Designing an antibody Fv against a Pseudomonas FecR/PupR family sigma factor regulator

Our target is a FecR/PupR family sigma factor regulator from an unclassified Pseudomonas: MNSQPSPPTFERDQQALDWWTRLRSDDVTAHERNTFELWRLDPLNTNVYKKCRDALALARTARSFAQNPHVC

We start from this Fv, with its heavy chain (HC) and light chain (LC) each numbered sequentially: VH: QVHLVQSGSELKKPGASVKVSCKASGYSLTDTFIKWVRQAPGQGLEWMGWINAETGKPAYAQGFTGRFVFSLDTSVDTAFLEISSLKTEDTGIYYCATSELVKDEEDGEWVLVMAVWGRGTLVTVSS VL: QSVLTQPPSASGTPGQSVNISCSGSSSNILSNDVYWYQQLPGTAPKLLIYRNNERYSGVPDRFSGSKSDTSASLAISGLRSEDEADYYCATWDTSLRAWLFGGGTKLTVL

Computed backbone of the complex, before any changes:
């Protein structure tokens, strides 16, 4: 039986930051956005992306958070 | 821009079946979700579920896991809602809807917003 | 009843402002973006507001949205007779894994 554990917290934070960055590019496609939506069906991913988005909105005034995936 | 064209009104007796169509034009269905929304007469909007147009896999909201079936024919860019064993309480307008990719002007994120709706199909179930 | 709670009705006179509330929970409004729809009589819903406070293309700036904690609000200023419609909030619920609509608010412009 195959089982796949949830990603460690650092990997989930990095995935959220990667998505945050990707979704702000000028060449994002509907397919990629839908892939992100499927990723967010996991409540842990929903929560981490919300935290990442909120933290990075604050970081625009502080400039210290955008390069640290643990901020997410 | 995607347009959704729905089939015409249906008058059915209890126990019959109905199949409502929702044809997309302007873009391919293969990169989107088709969502289904019911509205009983004089009532609010009720989300029924969606079908992933890329994979053909449906998901049903609670209360819609029985007599309701979503399907696709991608060769003609058409989604379908089939309701079996119709009851008088199935009377209502059935909308299909899909999302549009838009850029949030404030933070730059491309998001999907459910802005494209069919005009609805009235299904009347009466003895 | 609806998981997202709206007052069943609201009213105002032309030129006034009205707010329509939408109450939810930590699994929906707190965690996810809120959308607002206008449904004119006999027509399909039309998107007004996405991501809590962003106006959809072509929506007049007298429509605005806000969100605080587990509640959201649609504000309509400078009321016009054509604003008489049903208004629905909507959001995703992560516990139910479902899209939710509020019960709807019928706005009457007197």

Every structure and binding outcome here is a computational prediction, not a measurement.

1. We begin with LC D33Q, in CDR-L1, where Asp33 forms a salt bridge with the target's Arg53. The variant is predicted to bind far more weakly, and it cannot be placed reliably on the target. Glutamine is polar but uncharged, so the lost charge pairing is a likely cause. The starting design remains our parent sequence.

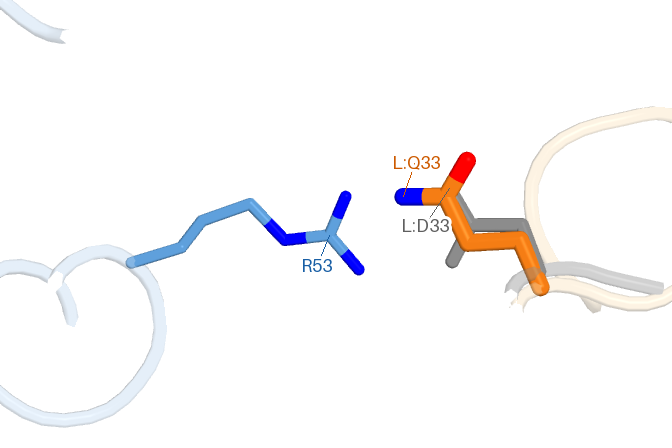
LC D33Q is overlaid on the parent's pose, with the old side chain gray, the new one orange and target Arg53 blue. Throughout, dashed lines are the polar contacts of just the one model drawn; some don't hold up in repeat predictions, and the text doesn't count them.

2. Next comes HC F33S, in CDR-H1, where the phenylalanine ring rests against target Asn34 and Leu38. This replacement is predicted to impair binding severely, and we drop it. No dependable complex emerges, but serine is presumably too small and polar to cover that stretch of helix.

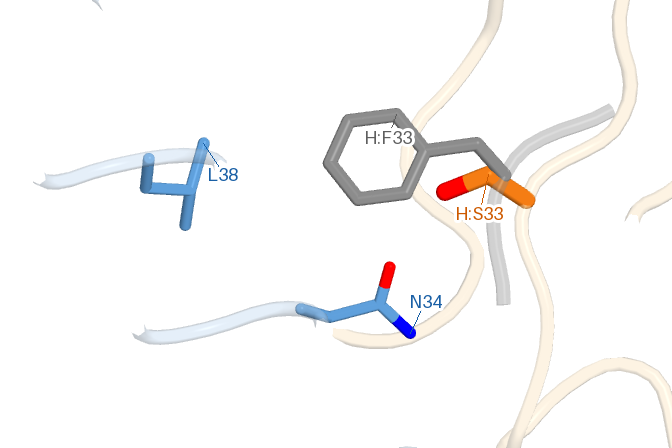
HC F33S is laid onto the parent's pose beside target Asn34 and Leu38.

3. This round combines HC E54Q/V111Y with LC L30R. HC Glu54 hydrogen-bonds to target His31, HC Val111 lies against target Arg33, and LC Leu30 grazes target Lys50. The combination is predicted to be strongly deleterious, so the parent sequence stands. With simultaneous changes and no trustworthy structure, we cannot assign the blame.

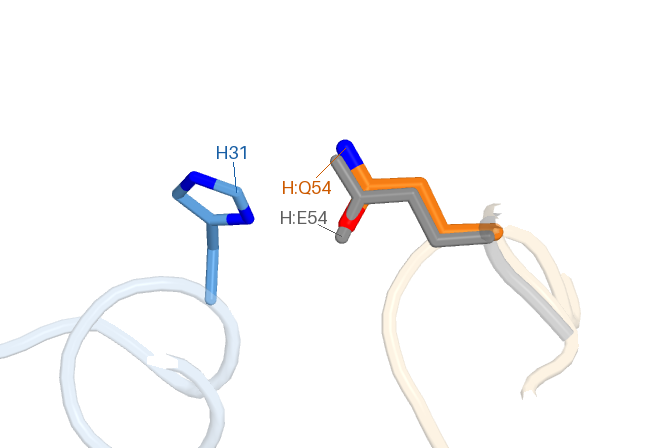
HC E54Q is superimposed on the parent's pose near target His31.

4. Now take LC S31N, in CDR-L1, where serine only brushes target Thr46 and Lys50. It is predicted to be neutral, and we keep serine. Asparagine settles against Lys50, while HC Phe33 loses contact with target Leu38, so a gain and a loss may cancel.

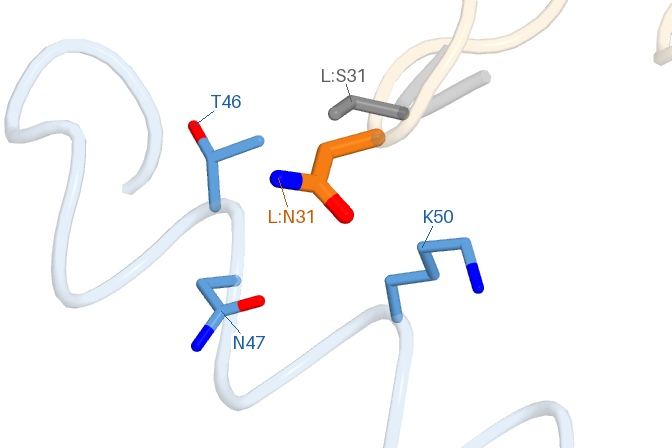
LC S31N appears with target Thr46, Asn47 and Lys50.

5. We move to CDR-H3 for HC L112W. Here leucine leans on the target's helical residues Arg33 and Asn34. With tryptophan, the Fv is predicted to bind much more weakly, so leucine stays. The variant's placement is uncertain, but the bulky double ring may be more than this site can hold.

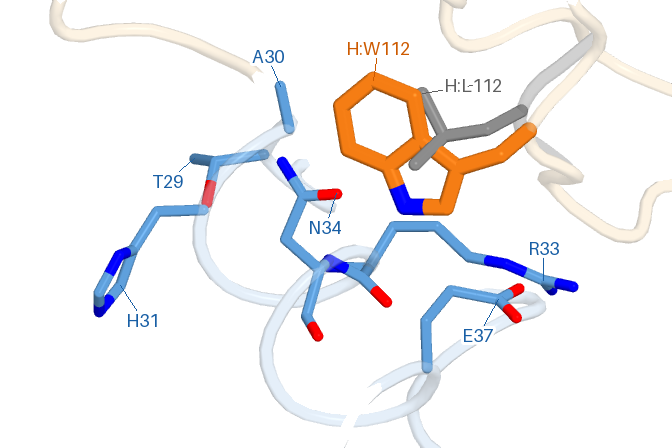
HC L112W is overlaid on the parent's pose among target residues including Ala30, Arg33, Asn34 and Glu37.

6. In the same loop we try HC W110F. Trp110 contacts target Val28 and hydrogen-bonds to the backbone of target Ser25, while its own backbone bonds to target Leu23 and Arg33. The replacement is predicted to be highly deleterious and is set aside. No reliable binding mode is found. Phenylalanine is smaller and lacks the indole NH, so it probably anchors the loop less well.

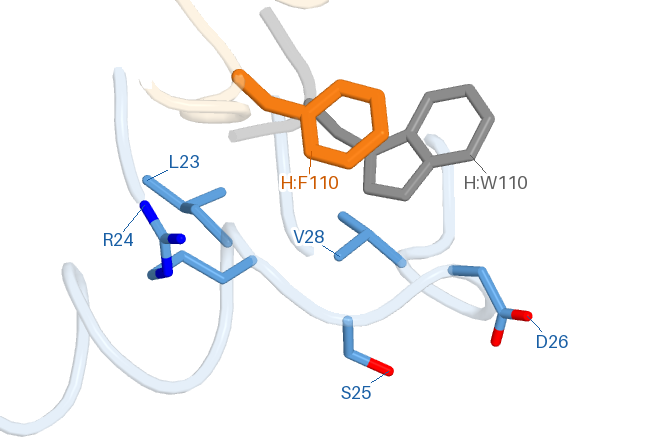
HC W110F is shown with target Leu23, Arg24, Ser25, Asp26 and Val28.

7. Here HC F33Y/E109Y comes with LC S31K. HC Phe33 covers target Asn34 and Leu38, and LC Ser31 skims target Thr46 and Lys50. HC Glu109, in CDR-H3, forms salt bridges with target Arg24 and Arg33, hydrogen-bonds to target Tyr49 and touches target Leu23. Together, the replacements are predicted to impair binding greatly, and none is kept. We have no credible complex to inspect. Removing an acid from between arginines is a natural suspect, although this round does not isolate it.

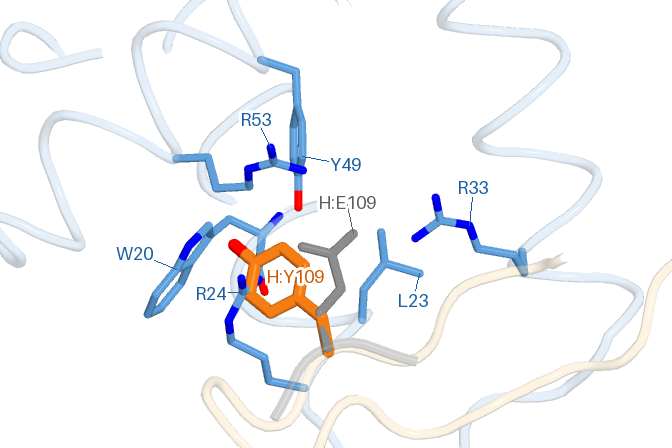
HC E109Y is laid onto the parent's pose near target residues including Leu23, Arg24, Arg33 and Tyr49.

8. Turn to CDR-L3 and LC W92L, where tryptophan sits against target Leu41. This variant is predicted to bind more tightly and becomes the parent sequence. Leucine preserves the Leu41 contact, and LC Asn32 gains a hydrogen bond to target Arg40. A trimmer hydrophobic side chain may let the neighboring loop approach the helix.

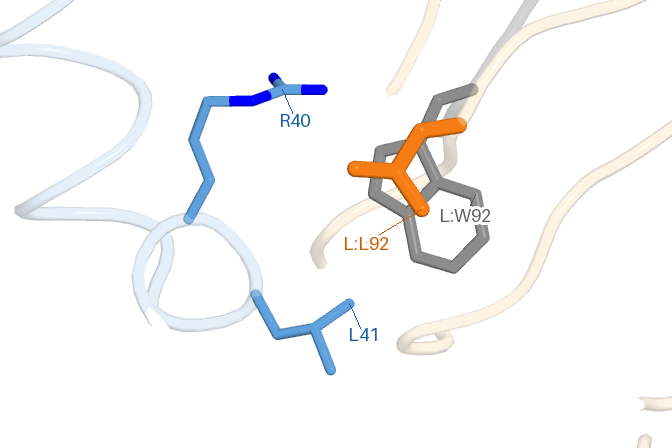
LC W92L is seen beside target Arg40 and Leu41.

9. Back in CDR-H3, HC L101P replaces a leucine that touches target Thr29 and Arg33. Binding is predicted to be essentially unchanged, and we retain leucine. Proline keeps only the Arg33 contact. Target Arg33 loses its bonds to HC Glu109 and Trp110, and HC Trp110 trades target Ser25 for Asp26. Meanwhile HC Asp31 reaches target Ala30, and HC Leu112 reaches target Glu37. These shifts seem to balance.

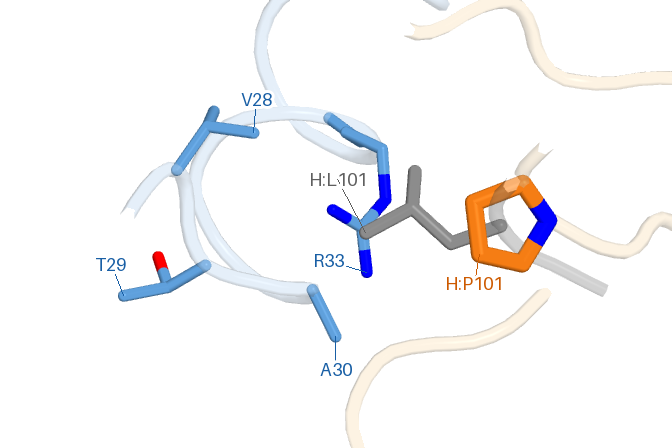
HC L101P appears with target Val28, Thr29, Ala30 and Arg33.

10. With HC L112F we revisit the leucine beside target Arg33 and Asn34. The replacement is predicted to improve binding, and we carry it forward. Phenylalanine holds those contacts and adds target Ala30 and Glu37. Recall tryptophan at this position: a single ring apparently fills the available space, where a double ring may overfill it.

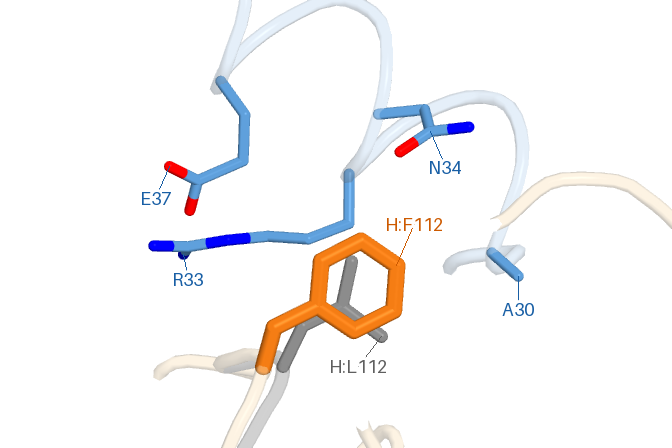
HC L112F is shown against target Ala30, Arg33, Asn34 and Glu37.

11. Further along CDR-H3, HC M114Y changes a methionine with no persistent target contact. The effect is predicted to be neutral, leaving the parent sequence as it is. Tyrosine does not engage the target either, which may be why, although HC Leu101 now touches target Ala30.

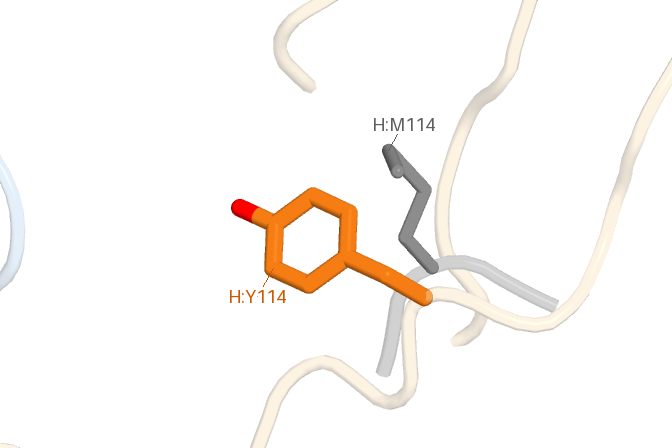
HC M114Y is shown with no target residue close enough to draw.

12. Now consider LC D33S, at the aspartate paired with target Arg53. This Fv is predicted to bind more weakly, so aspartate stays. Serine makes no lasting contact with the target. Since glutamine and serine both fall short, the negative charge is probably what matters here.

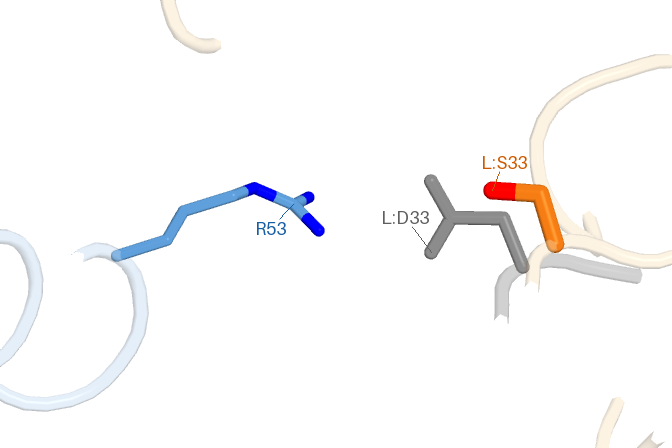
LC D33S is pictured with target Arg53.

13. In CDR-H1, HC T32V alters a threonine in glancing contact with target Asn34. It is predicted to make little difference and is not adopted. The similarly shaped valine touches Asn34 just as lightly, suggesting that the hydroxyl contributes little.

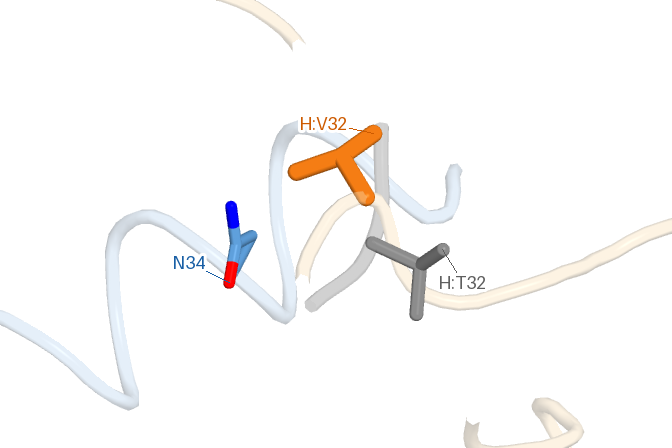
HC T32V appears near target Asn34.

14. We return to CDR-L3 for LC L92V, at the leucine that meets target Leu41. This replacement is predicted to be deleterious, and leucine remains. Valine has no stable target contact, and HC Phe112 loses touch with target Glu37. Size looks like the explanation: valine seems too short, and tryptophan bulkier than ideal.

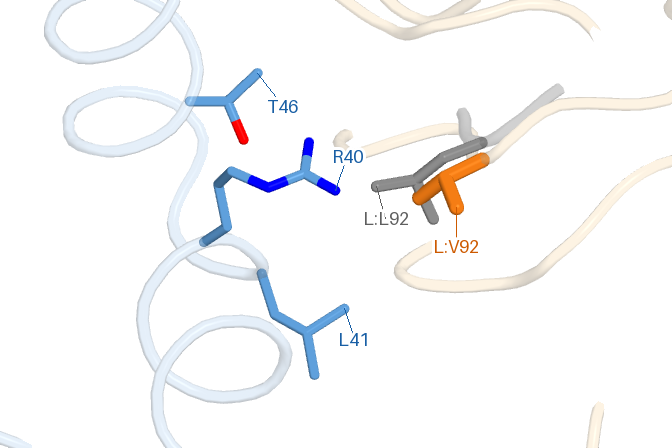
LC L92V is shown with target Arg40, Leu41 and Thr46.

15. This round joins HC D31G/M114Y with LC A98G. HC Asp31, in CDR-H1, hydrogen-bonds through its backbone to target Asn34, while HC Met114 and LC Ala98, in CDR-L3, have no sustained target contact. The set is predicted to be beneficial and gives us a new parent sequence. HC Gly31 keeps the backbone bond, and the other new residues stay off the target. HC Asn52 gains a hydrogen bond to target Asn34, HC Phe33 reaches target Glu37, and target Ala30 now contacts HC Leu101 instead of HC Phe112. M114Y alone is predicted to be neutral, so perhaps one or both glycines let the loops resettle, but no single replacement can take the credit.

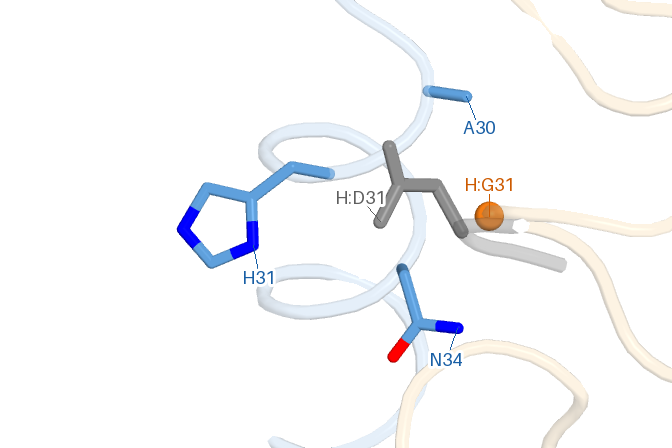
HC D31G is seen with target Ala30, His31 and Asn34.

The best design overall carries HC D31G/L112F/M114Y and LC W92L/A98G. Its interface is modelled with confidence, and it is predicted to bind far more tightly than the starting Fv.

Here is its sequence: VH: QVHLVQSGSELKKPGASVKVSCKASGYSLTGTFIKWVRQAPGQGLEWMGWINAETGKPAYAQGFTGRFVFSLDTSVDTAFLEISSLKTEDTGIYYCATSELVKDEEDGEWVFVYAVWGRGTLVTVSS VL: QSVLTQPPSASGTPGQSVNISCSGSSSNILSNDVYWYQQLPGTAPKLLIYRNNERYSGVPDRFSGSKSDTSASLAISGLRSEDEADYYCATLDTSLRGWLFGGGTKLTVL

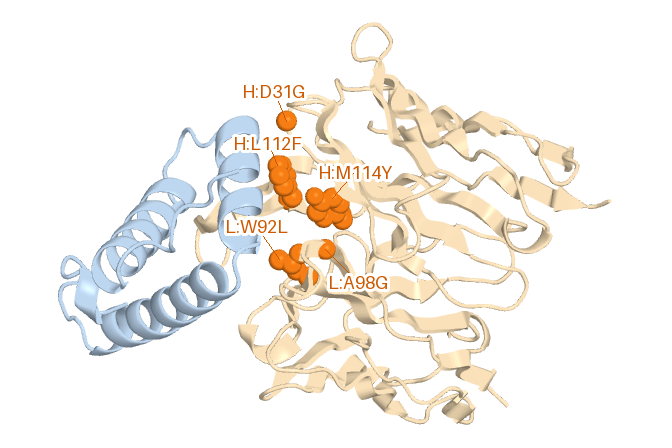
The whole final complex has the target in pale blue and the binder in pale orange, with side chains that differ from the start as orange spheres.

So what does this target want? The predictions favor acidic side chains facing its arginines. The clearest case is LC Asp33 opposite target Arg53. The modelled complex also pairs HC Asp107 with target Arg24, and HC Glu109 with target Arg24 and Arg33, though neither acid is tested alone. Beside the target's loop at Ser25 to Val28, they favor HC Trp110, which offers both bulk and a hydrogen-bond donor.

Along the helices, they favor hydrophobic side chains of fitted size: HC Phe33 over target Asn34, Glu37 and Leu38, HC Phe112 over target Arg33, Asn34 and Glu37, and LC Leu92 against target Arg40 and Leu41. HC position 31 bonds through its backbone, and glycine serves there in the combination tried.

They argue against neutralizing LC Asp33, shrinking HC Phe33 or Trp110, putting tryptophan at HC 112, or using a side chain as large as tryptophan or as short as valine at LC 92.